# Exploring a nanobody's interface with rice alpha-amylase/subtilisin inhibitor

The target is the alpha-amylase/subtilisin inhibitor of Oryza sativa subsp. japonica.

Target sequence: APPPVYDTEGHELSADGSYYVLPASPGHGGGLTMAPRVLPCPLLVAQETDERRKGFPVRFTPWGGAAAPEDRTIRVSTDVRIRFNAATICVQSTEWHVGDEPLTGARRVVTGPLIGPSPSGRENAFRVEKYGGGYKLVSCRDSCQDLGVSRDGARAWLGASQPPHVVVFKKARPSPPE

Starting nanobody, numbered sequentially: DVQLVESGGGLVQAGGSLRLSCAASGFTFSDYIMYWGRQAPGKGREWVSGISPSGSLTAYASSVKGRFTISRDNAKNTLYLQMNNLKPEDTALYYCARIVNDRYGLKMYWGQGTQVTVSS

A model of the two together, with the target as the first chain:
């Protein structure tokens, strides 16, 4: 089997956990979050500008949904679905997919339902790959494209672009700190 | 504390014009996307228009496109909605809004609203 993805504490990433997606190096902004464009819905995946803000945590689901109960590990180079574990102003799924931003044509990661026909069925298929002292996220619809962040206005947006956004995964804690 | 205070509503005949204002305080206005929404009697609240922090991108609901213009003056912390060629179906309570990000997710913060009534 492909090797596990590891969190910042050295534990395997699990489909049962929630994780902040943070830049691997300091000085590169905050964690991944949801933000609107001029339309309030759907929300797009963006990077927090303030380095201290972790964004919202995500959950990973292996492709094909909740497969065998004994294999909950998230592994490099394998297809996953990703969704934010957070409430939204859009009464919709927070699951990620790649789509074209209507106003700019930029290929972006968008949250919400996958609208329209999906010839490949893979608009919501992502992979985690080892890269640059951390991980990168990859979208593999018909061919694989690295996900990077690009600034548009005051905010950076996740989409199909270079260079890859190099990340680590920090497990989210549901309780107050002890 | 965040405040959004709308003004400029009133009674107007069909075909007429109004300009709404929204005075903002308690946050860095120029950092935020701003929205107008409205609620007609007996209906749910609907999105009308949005504008980017710099004002460089705007979007409109199809029912108002070409008739309404959203703008902002970041030096005055003020959002505007110029409404032209008003129709009776534009009768509603108009709100400005911003999205707030709390630890649990995103939610909409609305002002108190200003009434627009369009007579036939």
């Amino acid at each position: 089997a492909p090797p596990p993805v590891y969190d910042t504490e050295g534990h395997e990433l699990s489909a049962d956990g929630s994780y902040y997606v943070l830049p691997a190096s300091p000085g590169h902004g905050g964690g991944l979050t949801m933000a609107p464009r001029v339309l309030p819905c759907p929300l797009l995946v963006a990077q927090e500008t303030d380095e201290r803000r972790k964004g919202f945590p995500v959950r990973f689901t292996p492709w094909g949904g909740a497969a065998a109960p004994e294999d909950r590990t998230i592994r490099v180079s394998t297809d996953v679905r990703i969704r934010f574990n957070a409430a939204t102003i859009c009464v919709q799924s927070t699951e990620w997919h790649v789509g074209d931003e209507p106003l700019t044509g930029a290929r972006r990661v968008v949250t919400g339902p996958l609208i329209g026909p999906s010839p490949s069925g893979r608009e919501n298929a992502f992979r985690v790959e080892k890269y640059g002292g951390g991980y990168k996220l990859v979208s593999c619809r018909d061919s694989c494209q690295d996900l990077g962040v690009s600034r548009d206005g005051a905010r950076a947006w996740l989409g199909a672009s270079q260079p890859p956004h190099v990340v680590v995964f920090k497990k989210a804690r549901p309780s107050p700190p002890e | 504390d965040v405040q959004l205070v709308e003004s400029g509503g009133g009674l107007v005949q069909a075909g007429g014009s109004l300009r709404l204002s929204c005075a903002a305080s308690g946050f860095t206005f120029s950092d935020y996307i701003m929205y107008w929404g409205r609620q007609a009697p007996g209906k749910g609240r609907e999105w009308v228009s949005g504008i980017s922090p710099s004002g460089s991108l705007t979007a409109y609901a199809s029912s108002v496109k070409g008739r309404f213009t959203i703008s902002r003056d970041n030096a005055k912390n003020t959002l505007y909605l110029q409404m032209n060629n008003l129709k009776p179906e534009d009768t509603a309570l108009y709100y400005c809004a911003r999205i707030v990000n709390d630890r649990y997710g995103l939610k909409m913060y609305w002002g108190q609203g200003t009434q627009v009534t369009v007579s036939s």

All structures and binding changes are computed rather than measured, reflecting how a predictive model judges each variant's interface.

## Y35F and A59W

Problem: With the starting nanobody as the template, what do Y35F in CDR1 and A59W in CDR2 do?

Solution: They are predicted to impair binding. Y35 hydrogen-bonds to the target's R37 backbone, and A59 sits against target V38 and L39. Losing the hydroxyl or crowding the alanine site could be responsible, but the mutant cannot be placed reliably.

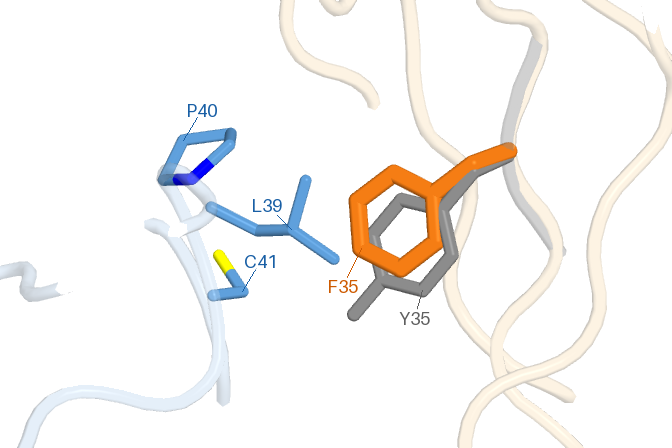
Y35F near target L39, P40 and C41, with the old binder overlaid on the new pose (old side chain gray, new orange, target residues blue). The close-ups each come from a single predicted structure, whose polar contacts are dashed; the description keeps to bonds found in a majority of the models.

## N101E and K107G

Problem: How do N101E and K107G in CDR3 fare?

Solution: Predicted affinity is higher, and this mutant becomes the template. N101 only grazes the target, whereas E101 rests on its F56 and forms a salt bridge with its R53, despite nearby acidic E48. Position 107 stays peripheral, though neither substitution is tested alone.

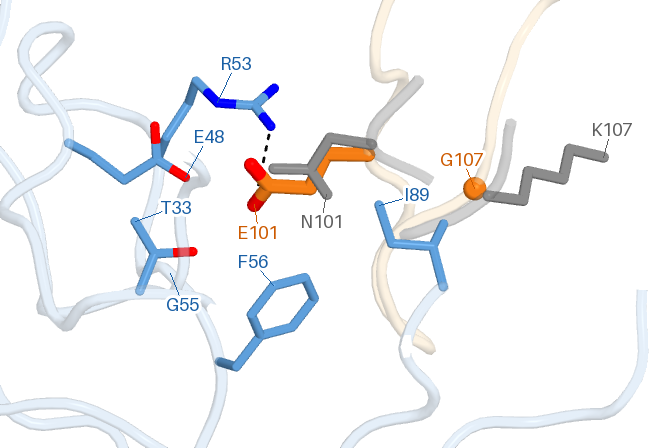
N101E and K107G with target E48, R53, F56 and I89.

## L57E and E101V

Problem: What follows from L57E in CDR2 and E101V in CDR3?

Solution: The pair is predicted to be neutral. V101 keeps the contact with target F56 but loses the salt bridge, while E57 gains one with target R37, close to the target's like-charged D152. These changes may offset each other.

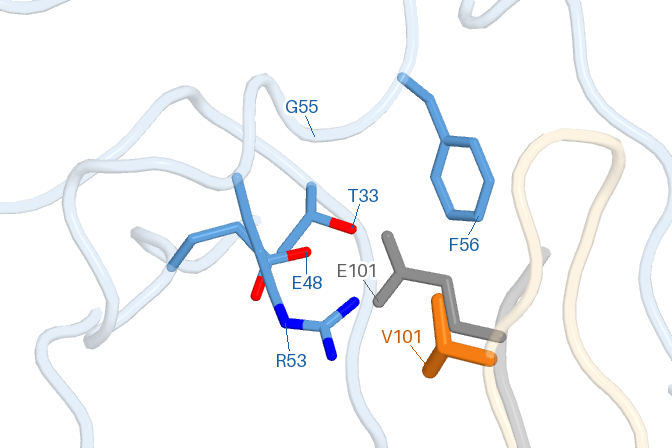
E101V beside target E48, R53 and F56.

## D102W and R103H

Problem: What happens with D102W and R103H in CDR3?

Solution: The result is a large predicted loss. Both original residues merely skim target F56, with R103 also near target P176. Such light contacts do not explain the loss, and the mutant's placement is uncertain.

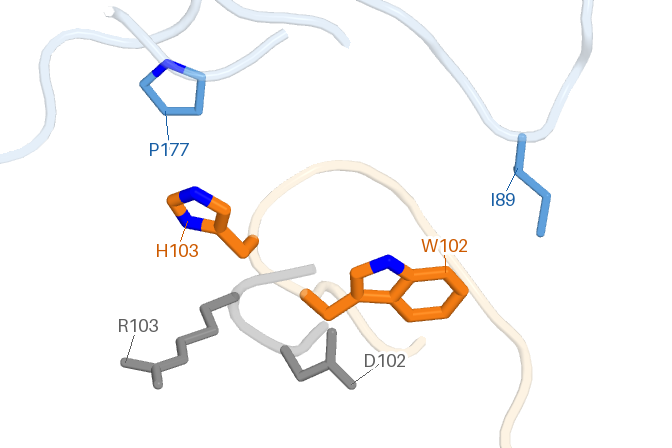
D102W and R103H near target I89 and P177, with the old binder overlaid on the new pose.

## S30K and R103P

Problem: Do S30K in CDR1 and R103P in CDR3 alter binding?

Solution: Predicted affinity hardly moves. Position 30 has no consistent partner, and position 103 stays at the margin. Binder E101 loses its salt bridge to target R53, suggesting that this pairing is dispensable.

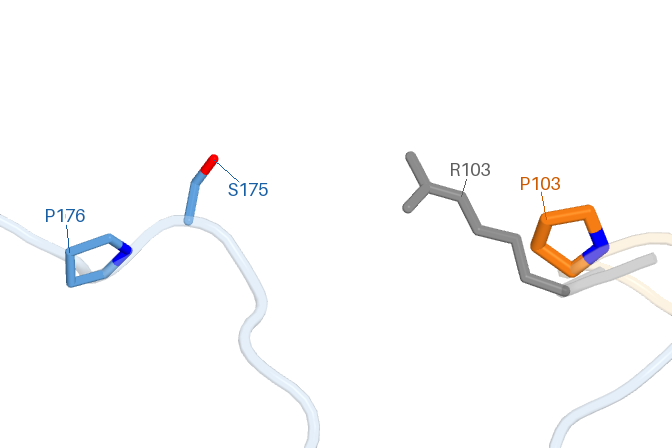
R103P beside target S175 and P176.

## I33E and R103W

Problem: What is the effect of I33E in CDR1 with R103W in CDR3?

Solution: Together they are predicted to be deleterious. E33 retains isoleucine's contacts with target P36 and R37, adding target W157 and a salt bridge to R155. W103 lies against target R173 and P176. However, binder Y35 leaves target P40, which may outweigh these additions.

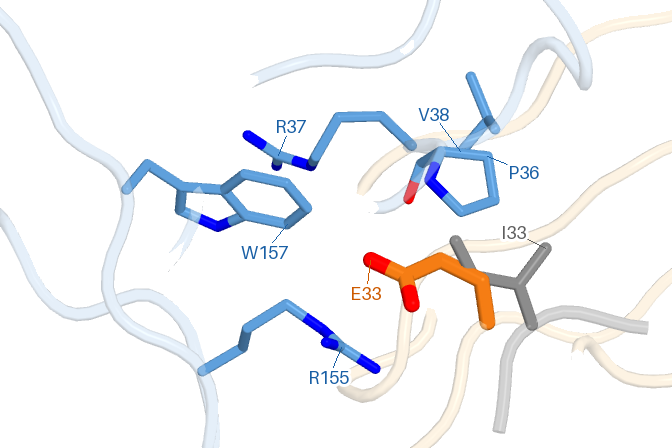
I33E among target P36, R37, R155 and W157.

## E101N and G107E

Problem: How does the template respond to E101N and G107E in CDR3?

Solution: Predicted affinity is lower. N101 trades the salt bridge and aromatic contact for a backbone hydrogen bond with target R53, while E107 remains peripheral. Binder Y35, Y104 and L106 lose contacts with target P40, A87 and M34, respectively, suggesting a wider loosening.

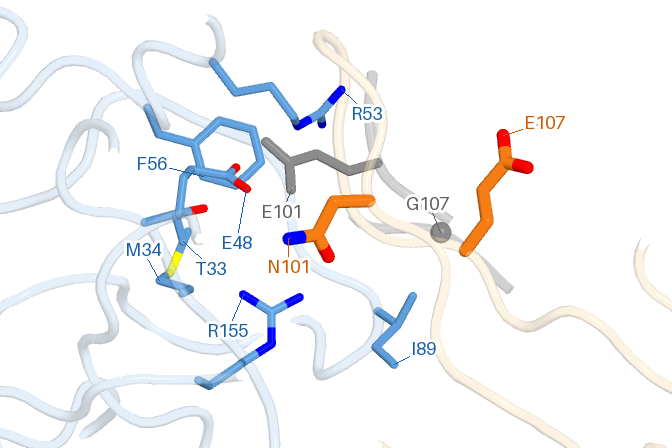
E101N and G107E with target R53, F56 and I89.

## G107R and M108W

Problem: What do G107R and M108W in CDR3 do?

Solution: They bring a large predicted gain and are carried forward in the template. M108 contacts target I89, but W108 reaches both I89 and P40, while position 107 still only brushes I89. The broad indole plausibly covers this nonpolar patch better, although the substitutions are not separated.

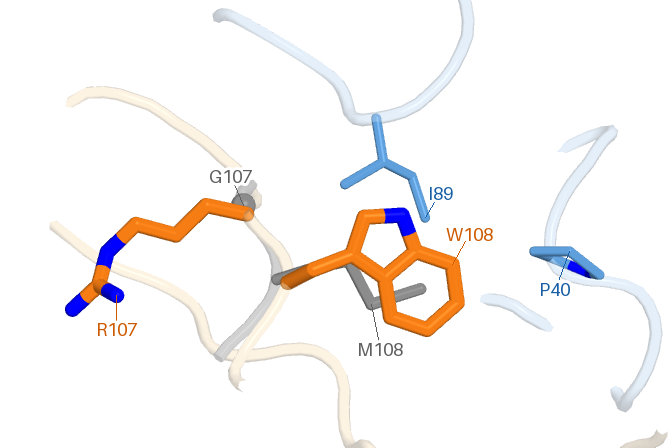
G107R and M108W beside target P40 and I89.

## E101Y and D102S

Problem: How do E101Y and D102S in CDR3 fare?

Solution: This mutant is predicted to impair binding. Y101 stays on target F56 and hydrogen-bonds to the target's M34 backbone in place of the R53 salt bridge. Position 102 remains marginal. Tyrosine's ring may fit poorly, or D102 may help shape the binder's loop.

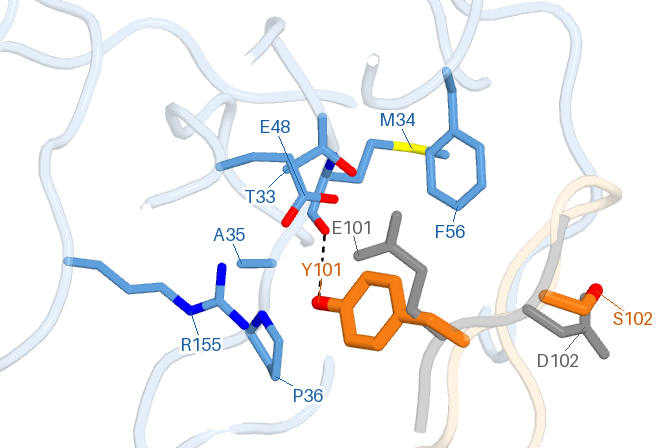
E101Y and D102S with target M34, E48 and F56.

## D102L and G105L

Problem: What follows from D102L and G105L in CDR3?

Solution: A predicted loss follows. L105 meets target A87 more fully than glycine does, L102 hardly engages, and binder E101 loses its salt bridge. Binder Y104 and L106 gain interactions, so the contacts offer no clear explanation.

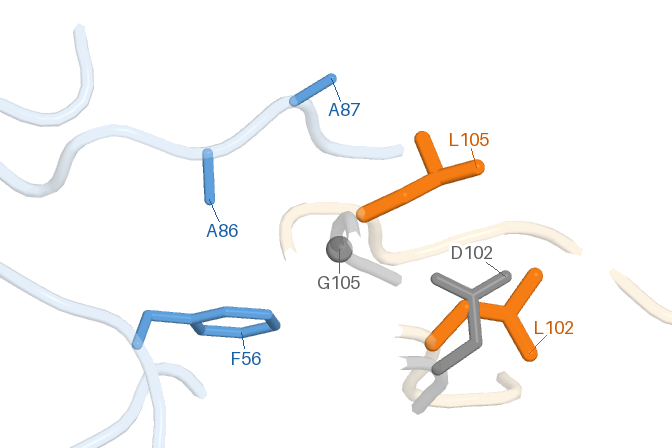
D102L and G105L near target F56, A86 and A87.

## Y35V and L106W

Problem: What happens with Y35V in CDR1 and L106W in CDR3?

Solution: Predicted affinity falls. In the template, Y35 lies on target V38 and P40, and L106 nestles among target M34, L43 and F56. The mutant docks differently, with both positions near target P102. Tryptophan may overfill the leucine site, or valine may be too short to replace tyrosine.

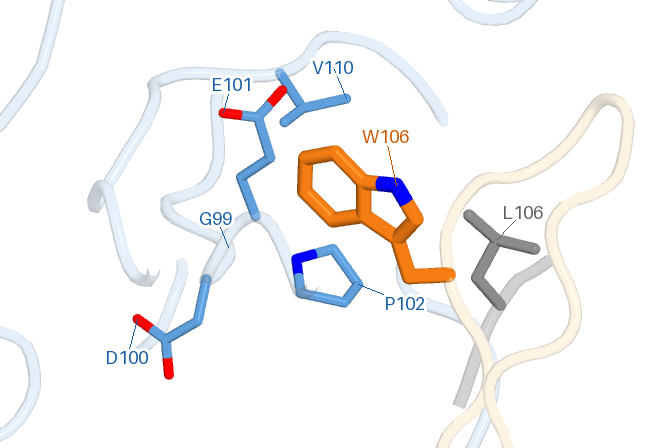
L106W near target G99, P102 and V110, with the old binder overlaid on the new pose.

## I51Y and R107F

Problem: What is the effect of I51Y in CDR2 with R107F in CDR3?

Solution: Predicted binding is essentially unchanged. Position 51 only grazes target V38 either way. F107 gains contact with target A87, while binder I33 loses target R37, perhaps an even exchange.

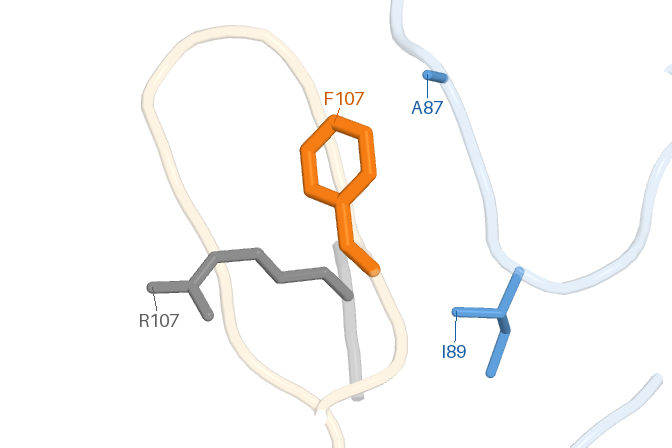
R107F beside target A87 and I89.

## I99L and E101R

Problem: Do I99L and E101R in CDR3 alter binding?

Solution: They are predicted to be strongly deleterious. I99 fits against target P36 and I89, and E101 pairs with target R53. Leucine's different branching might spoil the fit, but no dependable structure emerges to assign the cause.

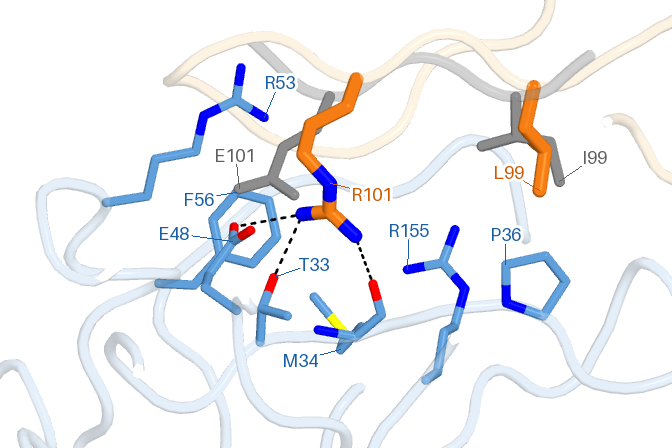
I99L and E101R with target P36, E48, R53 and F56.

## L57H and G105M

Problem: How do L57H in CDR2 and G105M in CDR3 fare?

Solution: They are predicted to be neutral. Position 57 shifts from target V38 to L103, and M105 settles against target A87, which glycine scarcely reaches. Position 105 therefore seems able to hold a longer side chain.

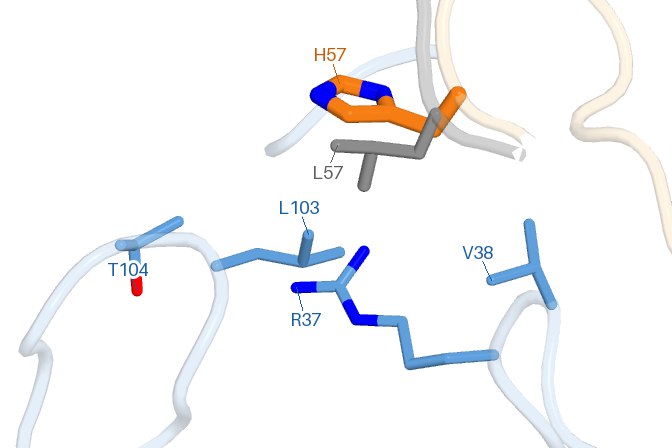
L57H near target R37, V38 and L103.

## E101R and W108M

Problem: What do E101R and W108M in CDR3 do?

Solution: Predicted affinity is much lower. R101 keeps target F56 and switches its salt bridge to target E48, lying beside the like-charged R53. M108 scarcely reaches target P40 and I89, both of which tryptophan covers, so lost nonpolar contact is a plausible cause.

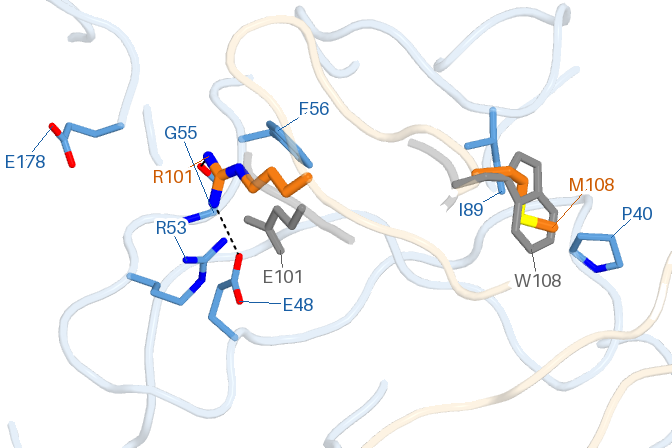
E101R and W108M with target P40, E48, R53 and I89.

## E101T and D102N

Problem: How does the template respond to E101T and D102N in CDR3?

Solution: Little change in binding is predicted. T101 retains target F56 without a salt bridge, and N102 stays as peripheral as aspartate. Neither negative charge appears essential.

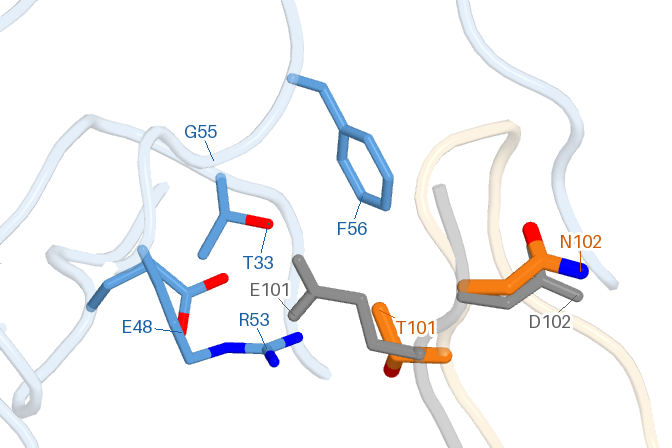
E101T and D102N near target E48, R53 and F56.

## E101R and Y104F

Problem: What follows from E101R and Y104F in CDR3?

Solution: Predicted affinity holds steady. R101 again pairs with target E48 instead of R53. F104 preserves the backbone hydrogen bond to target A87, which needs no hydroxyl. Since arginine is tolerated here, I99L and W108M become the likelier causes of the earlier losses involving E101R.

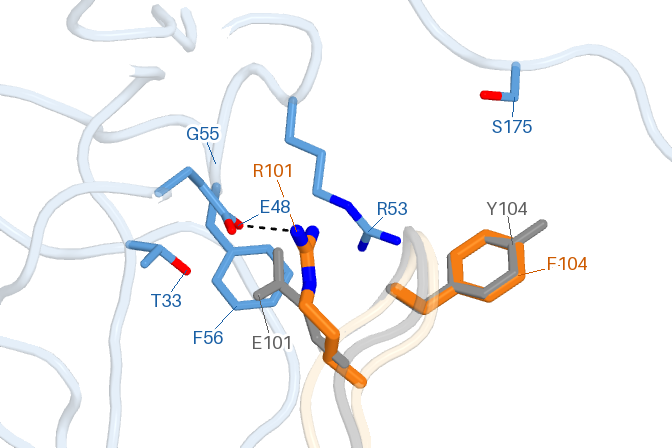
E101R and Y104F with target E48, R53, F56 and S175.

## L57E and R107S

Problem: What happens with L57E in CDR2 and R107S in CDR3?

Solution: They are predicted to improve binding slightly, and both enter the template. E57 exchanges leucine's contact with target V38 for a salt bridge to target R37, while position 107 still skims target I89. Charge pairing may help, although L57E alongside E101V gives no predicted gain.

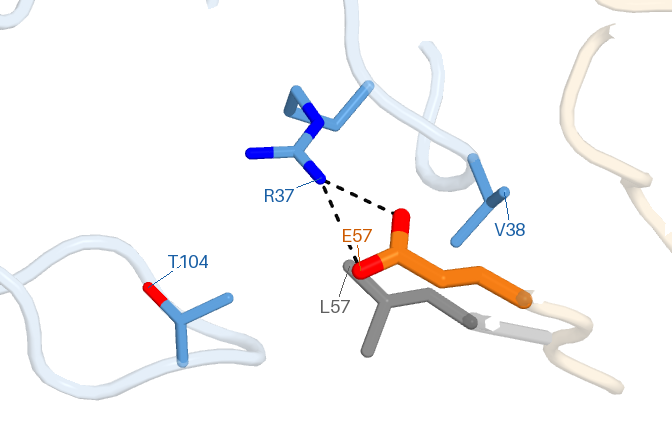
L57E beside target R37, V38 and T104.

## What this target wants from a binder

The best design carries L57E, N101E, K107S and M108W, and its predicted affinity is far higher than the starting nanobody's.

Final sequence: DVQLVESGGGLVQAGGSLRLSCAASGFTFSDYIMYWGRQAPGKGREWVSGISPSGSETAYASSVKGRFTISRDNAKNTLYLQMNNLKPEDTALYYCARIVEDRYGLSWYWGQGTQVTVSS

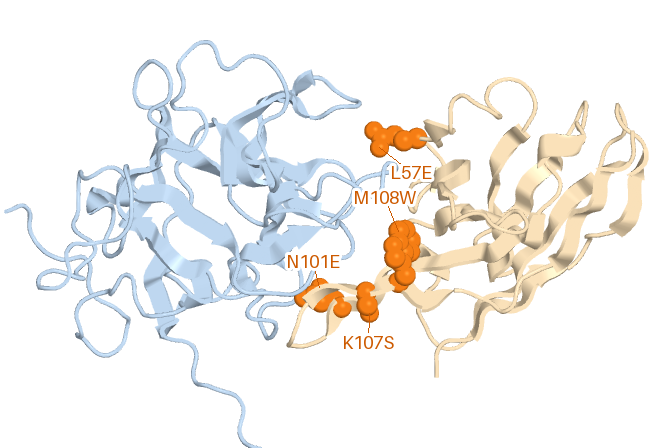
The final complex, with the target pale blue, the binder pale orange and side chains that differ from the start as orange spheres.

The predictions favor nonpolar coverage of the target's P36–P40 loop and I89. Binder I33, Y35, W47, A59, I99 and W108 supply it, with tryptophan at 108 the best-supported substitution. Y35 also hydrogen-bonds to the target's R37 backbone. Binder L106 fits among target M34, L43 and F56, and the backbones of binder residues 104 and 106 bond to target A87.

Charge appears secondary. Glutamate at binder position 57 complements target R37, while position 101 contacts target F56 and accepts glutamate, valine, threonine or arginine in the combinations tried.

The predictions argue against returning W108 to methionine. They also suggest caution in enlarging binder A59 or L106, replacing Y35 or I99, or placing bulky nonpolar residues at 102, although each of these lessons rests on paired substitutions.